The target was a PTS EIIA type-4 domain-containing protein from Bacillaceae.

Target sequence: MINILVVTHGKMAEGIIHSAKMFTSEADNVEFLCLMEDMGQDELSDLMNEKMKGLSNEEQFLIFCDIIGGTPFKISSKFSFNNDNVSVFYGVNLPILVHAILTRDGKCLSSLTSELVEVSHDSLGLSDI

Starting antibody Fv, with the heavy chain (HC) and light chain (LC) each numbered sequentially: VH: EVQLVESGGGLVQPGRSLRLSCTASGFTFSDYDMSWVRQAPGKGLEWVAEIKMKGNKIHTEYAESVKGRFTISRDDSKSIVYLQMNSLRTEDTALYYCTRVVDEFIPSTPVQVNYMDVWGKGTTVTVSS VL: DIQMTQSPSSVSASVGDRVTITCRASQSVGILLNWYQQKPGKAPKLLIYAASYLQSGVPSRFSGSGSGTDFTLTISSLQPEDFASYFCQQELLTPLTFGGGTKVEME

Backbone model:
Amino acid sequence: MINILVVTHGKMAEGIIHSAKMFTSEADNVEFLCLMEDMGQDELSDLMNEKMKGLSNEEQFLIFCDIIGGTPFKISSKFSFNNDNVSVFYGVNLPILVHAILTRDGKCLSSLTSELVEVSHDSLGLSDI
Amino acid sequence: EVQLVESGGGLVQPGRSLRLSCTASGFTFSDYDMSWVRQAPGKGLEWVAEIKMKGNKIHTEYAESVKGRFTISRDDSKSIVYLQMNSLRTEDTALYYCTRVVDEFIPSTPVQVNYMDVWGKGTTVTVSS
Amino acid sequence: DIQMTQSPSSVSASVGDRVTITCRASQSVGILLNWYQQKPGKAPKLLIYAASYLQSGVPSRFSGSGSGTDFTLTISSLQPEDFASYFCQQELLTPLTFGGGTKVEME
């Protein structure tokens, strides 16, 4: 199973997971970390280590971040650089998170992330009504 | 009119200490992160240390080669960045630049970026027997 | 650490030439890459940030491109003031690291 961790500036990560639960009862192994204004980069790194601690080498993590180049993205990228079982997806929104939760079963990281990139092109737009 | 002026360099013996200062003017000092970059004679650029202000907390990071020996600090009331260099080694011989760091979100991309937009003229540190 | 490799280490060129400098990262840095110019005896000066964004006051003959691991700085028509050393720098992970530099000198 692919574990999902949402890491964002502020409480977005908590809120987007709360919203995702309106579309699925399957929230096992979907966790969050919020980078608050008074939180140091080292504190976030320690919290991420704790979330990933004790998992087998066969377990996989997909980390969702908000802004490419932001602190959540940079720290998550450190984990991805050091671990082939960790991927980082930035620019998360509700449709993409829900898609990942509903379709991750039976997939490897490369398959799931390719799907998410493909569908992300349709996850945002201007209404043409 | 935006200026960074370093001082405090000199010739010292190995094992001794120096404190570099960088006086900033022409901008709102407390809005910016600051760093030190050094350049050994005839060599390339090496990042040394960085000091950030996030909310009311200070965050510092160091190159592995100086960690435990150098301390970066700032006095926002005087618009000064310091680099306390202890246990100096011959390989610390370099021209030390103070830099202003821009950390900003670029909407058009979108991306969070980090770059050194203003550099001082540098102050020379020579560590020799 | 992310190692940054620049090539060539030096290039001889004449005024008016198109000059291309490359920078390769040891791992993907996305577009989180900056370019600096350093004239002899002077401090570095920022040219480009985020791989392709030109700093204010930098002439339009300078351009940057690339993403991931491979980046290019181009000077479309070399001017006398462009004889200098050029450094790339990745900003993805600390320690922040610079390329070894490319010296552009008069032929």

All structures and binding effects described here were computed rather than measured.

The first mutant combined HC Lys54 to Arg, HC Val111 to Phe and LC Gln27 to Met, and was predicted to bind far worse than the starting sequence. HC Val111 had rested against target Ile68 and LC Gln27 against target Phe81, while HC Lys54 only grazed target Glu37. The mutant could not be placed reliably, so its contacts were unknown. The larger ring may have crowded the target loop, but no single replacement could be blamed.

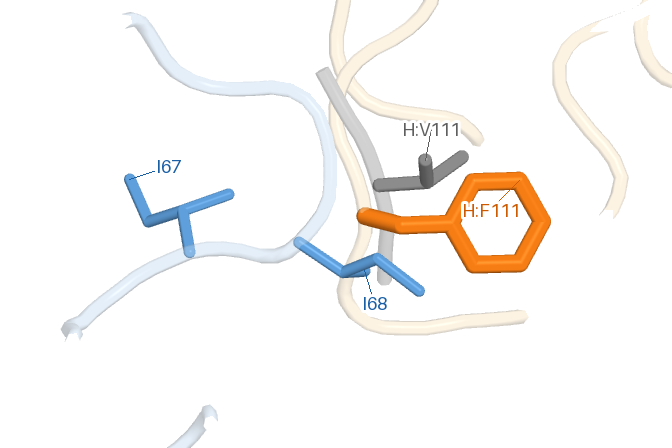
HC Val111 to Phe near target Ile67 and Ile68, with the old side chain gray, the new one orange and target residues blue. Throughout, dashed lines are the polar contacts of just the one model drawn; some don't hold up in repeat predictions, and the text doesn't count them.

With LC Leu32 to Phe, LC Glu91 to Lys and LC Leu93 to Gln, recognition was expected to deteriorate sharply. The leucines had touched target Gly69 and Lys78, respectively, and LC Glu91 had made a backbone hydrogen bond to target Lys74. Again no dependable binding arrangement emerged. Putting a positive charge beside a target lysine was one plausible cause.

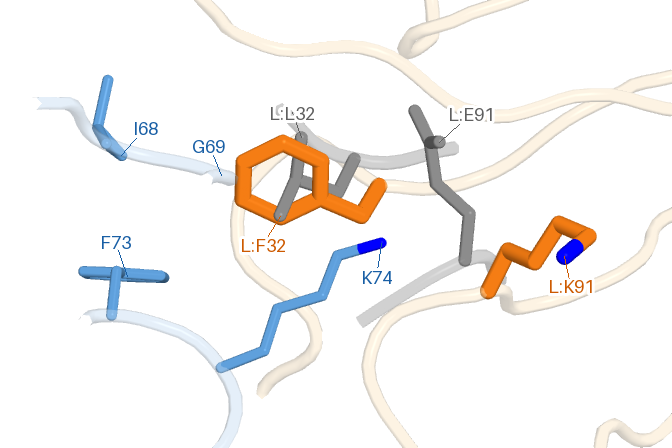
LC Leu32 to Phe and LC Glu91 to Lys, with target Ile68, Gly69, Phe73 and Lys74.

Introducing HC Val111 to Glu and LC Leu92 to Asp greatly lowered predicted affinity. The original side chains had covered target Ile68 and Phe73, respectively. Burying carboxylates against such nonpolar surfaces costs hydration with little in return, which could explain the result, although the mutant complex was too uncertain to inspect.

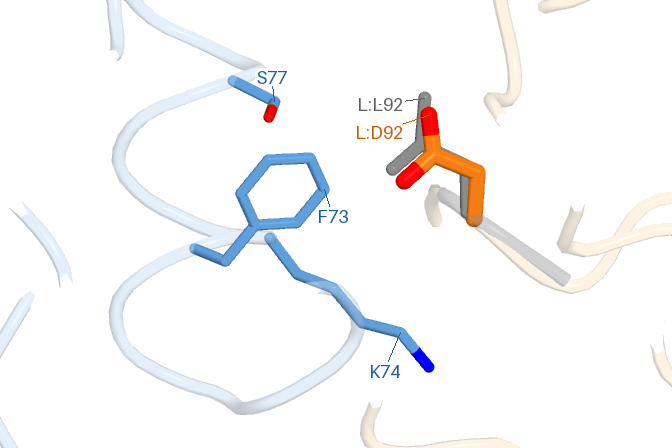
LC Leu92 to Asp, overlaid on the earlier design's pose, with target Phe73, Lys74 and Ser77.

For HC Asn114 to Ser, in CDR-H3, predicted affinity improved. Both side chains only brushed target Lys74, and the contact changes lay elsewhere. HC Lys57 settled against target Gly40, HC His59 gained a hydrogen bond to target Asp42, and HC Glu61 no longer sat near that aspartate's like charge. The smaller residue may have let the antibody seat itself differently. This mutant became the parent sequence.

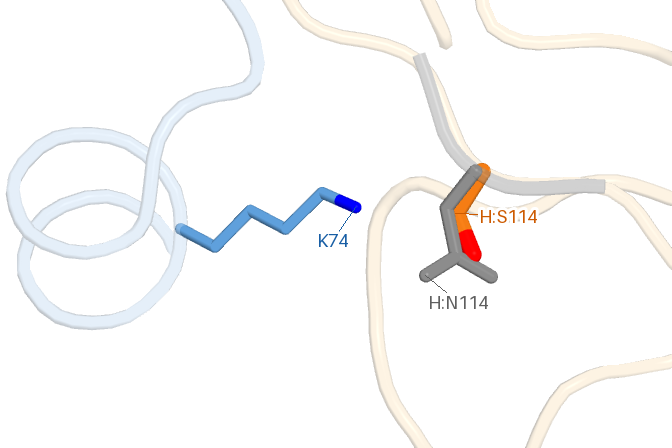
HC Asn114 to Ser beside target Lys74.

Pairing HC Phe105 to Leu with LC Gln27 to Arg made the antibody bind better in the prediction. HC position 105 still touched target Ile67 and LC position 27 still touched target Phe81, while HC Lys52 lost a hydrogen bond to target Gln41. These contacts did not explain the gain. Both replacements were carried forward.

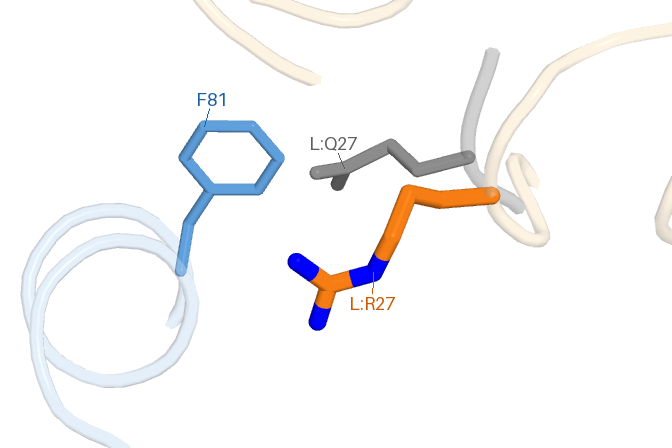
LC Gln27 to Arg beside target Phe81.

When HC Pro110 to Ile, LC Arg27 to Gln and LC Leu92 to Val were made together, modelled recognition deteriorated. HC position 110 stayed at the fringe of target Ile67 and Ile68, and the restored LC glutamine still met target Phe81. The clearest difference was in CDR-L3, where leucine had leaned on target Phe73 but valine only skimmed it. Valine, one carbon shorter, probably lacked the reach, though its effect was not isolated.

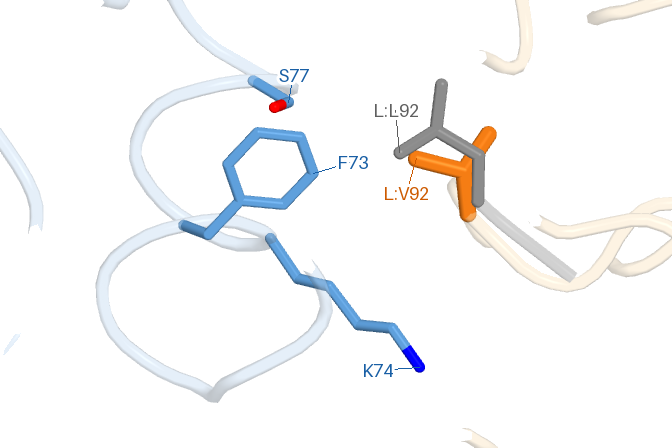
LC Leu92 to Val with target Phe73, Lys74 and Ser77.

Introducing HC Lys57 to Gly lowered computed affinity. This CDR-H2 lysine had hydrogen bonded to the backbone of target Asp38, lain against target Gly40 and formed a salt bridge with target Glu43. Glycine kept no stable contact, and HC His59 also lost its packing against target Asp42. A long, positive side chain apparently suited this acidic stretch.

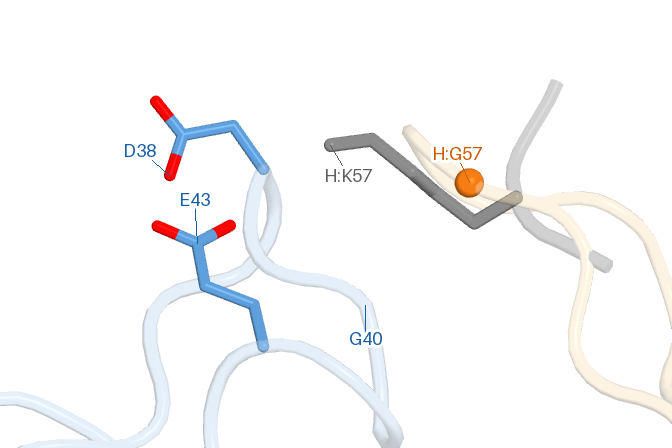
HC Lys57 to Gly with target Asp38, Gly40 and Glu43.

For HC Gln112 to Ser, predicted affinity was compromised. The main-chain hydrogen bond between this CDR-H3 residue and target Ile68 survived, as did contact with target Gly69, but contact with target Gly70 disappeared. Glycines leave a loop's backbone exposed, and glutamine seemed long enough to cover a part that serine could not.

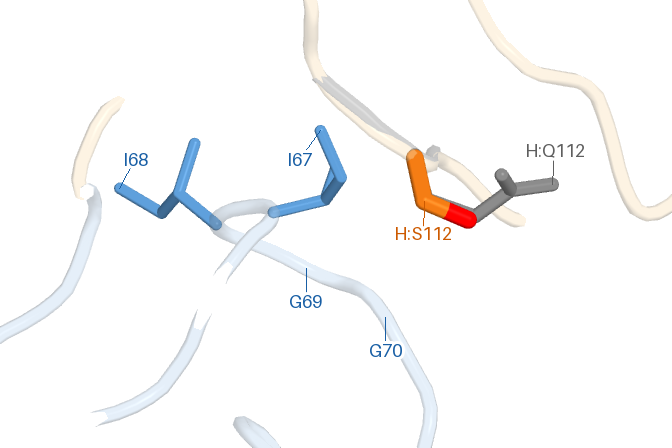
HC Gln112 to Ser with target Ile67, Ile68, Gly69 and Gly70.

The mutant carrying HC Lys57 to Arg and HC Leu105 to Val was predicted to bind far worse than the parent sequence. Arginine kept the bonds to target Asp38 and Glu43 but left target Gly40, while valine still touched target Ile67. Elsewhere, HC His59 lost its hydrogen bond to target Asp42, and HC Glu61 again approached that acid. LC Leu93 lost contact with target Ser77, and LC Thr94 lost a hydrogen bond to target Lys78. Such scattered changes suggested a shift of the whole interface, which either replacement might have caused.

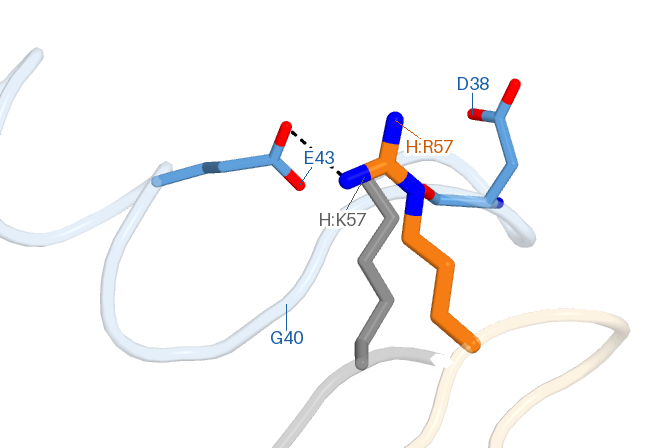
HC Lys57 to Arg with target Asp38, Gly40 and Glu43.

With LC Arg27 to Ile, LC Gly30 to Ile and LC Leu93 to Met, recognition was expected to improve. LC Gly30, in CDR-L1, had made no lasting contact, whereas isoleucine reached target Ile68, Phe73 and Tyr90. LC Ile27 stayed on target Phe81, LC Met93 retained target Ser77, Lys78 and Phe81, and LC Thr94 gained a backbone hydrogen bond to target Lys78. Covering the hydrophobic patch from LC position 30 was an attractive explanation, but that replacement was not tested alone. All three entered the parent sequence.

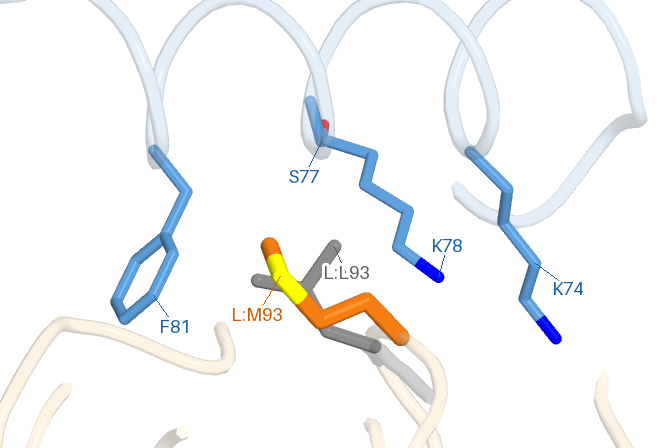
LC Leu93 to Met with target Lys74, Ser77, Lys78 and Phe81.

Introducing HC His59 to Asn, HC Val111 to Phe and LC Leu32 to Met sharply lowered predicted affinity. The histidine had nestled against target Gln41 and Asp42 and hydrogen bonded to both, whereas asparagine merely touched the glutamine. HC Phe111 stayed on target Ile68, and LC Met32 made fuller contact than leucine had, reaching target Ile68, Gly69 and Phe73. The lost hydrogen bonds may have outweighed that packing. The phenylalanine was also suspect, since both mutants containing it fared badly.

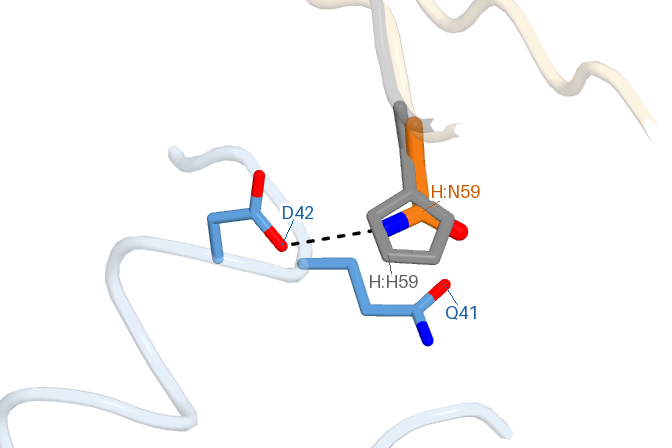
HC His59 to Asn with target Gln41 and Asp42.

For LC Met93 to Arg alone, computed affinity was severely compromised. Methionine had stretched along target Ser77, Lys78 and Phe81, on a helix, while arginine retained only the phenylalanine. LC Thr94 lost its hydrogen bonds to target Lys78, and LC Ile30 came away from target Tyr90. Repulsion between the new arginine and target Lys78 may have disturbed the light chain's fit.

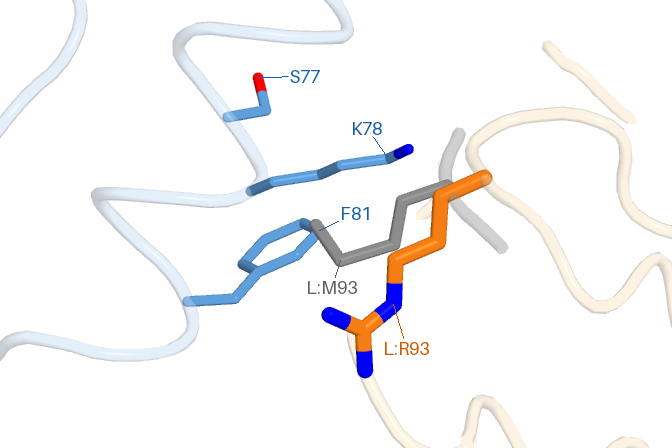
LC Met93 to Arg with target Ser77, Lys78 and Phe81.

Together, HC Gln112 to Asn, LC Ile27 to Tyr and LC Thr94 to Gln made modelled binding worse. Like serine earlier, asparagine preserved the main-chain bond to target Ile68 but fell short of target Gly70. The tyrosine still met target Phe81. LC Gln94 kept only the backbone hydrogen bond to target Lys78, which also lost its salt bridge with HC Glu61. Renewed contact between HC Leu105 and target Ile67 apparently did not compensate.

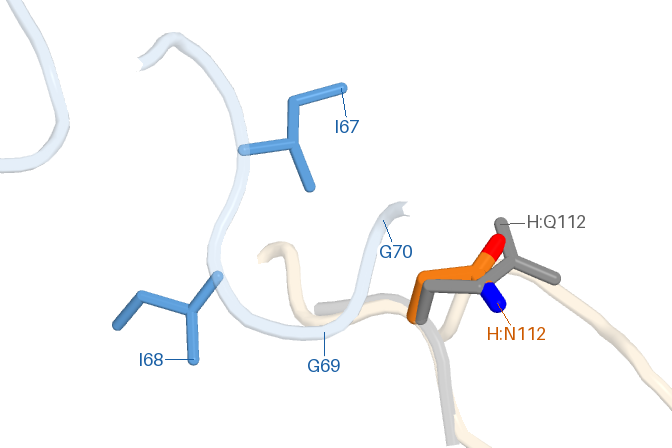
HC Gln112 to Asn with target Ile67, Ile68, Gly69 and Gly70.

After LC Leu32 to Arg, predicted recognition deteriorated greatly. The leucine had made only glancing contact with target Gly69 and Phe73, yet the mutant yielded no trustworthy complex. Even this lightly engaged CDR-L1 position may have lacked the room or the water exposure for a long, charged side chain.

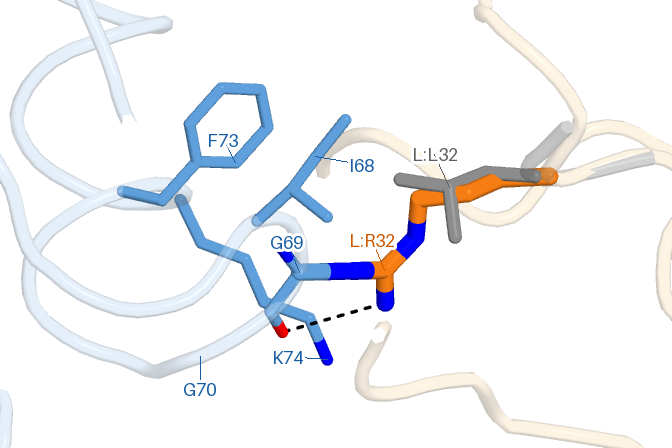
LC Leu32 to Arg with target Ile68, Gly69, Gly70, Phe73 and Lys74.

Introducing HC Pro110 to Val kept predicted affinity about the same. Proline had lightly touched target Ile67 and Ile68, and valine sat more firmly against the former. Losing proline's backbone rigidity might have offset the added contact. The parent sequence was retained.

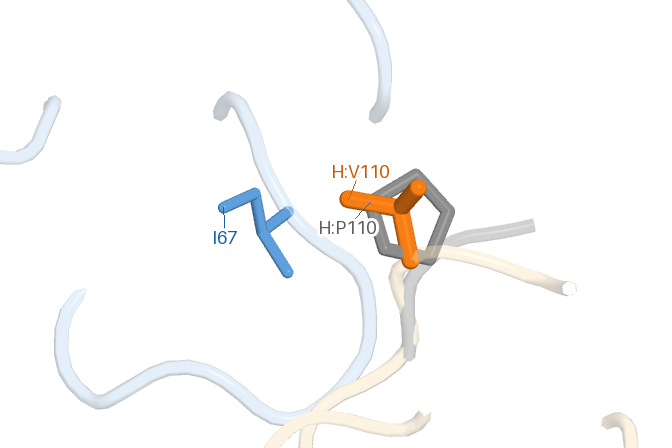
HC Pro110 to Val beside target Ile67.

The best design overall carried HC Phe105 to Leu, HC Asn114 to Ser, LC Gln27 to Ile, LC Gly30 to Ile and LC Leu93 to Met. It was predicted to bind far better than the start, with a confidently modelled interface.

Final sequence: VH: EVQLVESGGGLVQPGRSLRLSCTASGFTFSDYDMSWVRQAPGKGLEWVAEIKMKGNKIHTEYAESVKGRFTISRDDSKSIVYLQMNSLRTEDTALYYCTRVVDELIPSTPVQVSYMDVWGKGTTVTVSS VL: DIQMTQSPSSVSASVGDRVTITCRASISVIILLNWYQQKPGKAPKLLIYAASYLQSGVPSRFSGSGSGTDFTLTISSLQPEDFASYFCQQELMTPLTFGGGTKVEME

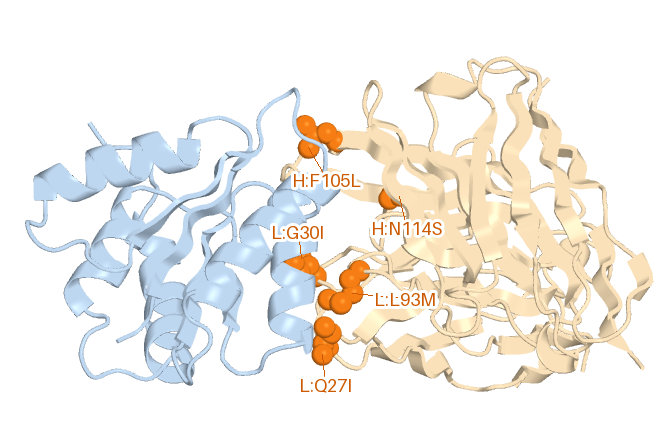
The whole final complex, with the target pale blue, the binder pale orange and side chains that differ from the start as orange spheres.

On the target's nonpolar surface, the predictions favored aliphatic side chains and methionine: HC Val111 on target Ile68, LC Ile30 across target Ile68, Phe73 and Tyr90, LC Leu92 on target Phe73, and LC Met93 and LC Ile27 at target Phe81. Support for these came mostly from combined replacements. In CDR-H3, they favored glutamine at HC position 112 to span target Gly69 and Gly70, and the small serine at HC position 114.

Around that surface, they favored complementary charges and hydrogen bonds: HC Lys57 for target Glu43, HC His59 for target Gln41 and Asp42, LC Glu91 for target Lys74, and HC Glu61 with LC Thr94 for target Lys78. They most clearly disfavored arginine at LC positions 32 and 93 and shortening HC Lys57 or HC Gln112. Combined mutants also cautioned against acids facing the hydrophobic patch, phenylalanine at HC position 111, and assuming that arginine could stand in for HC Lys57.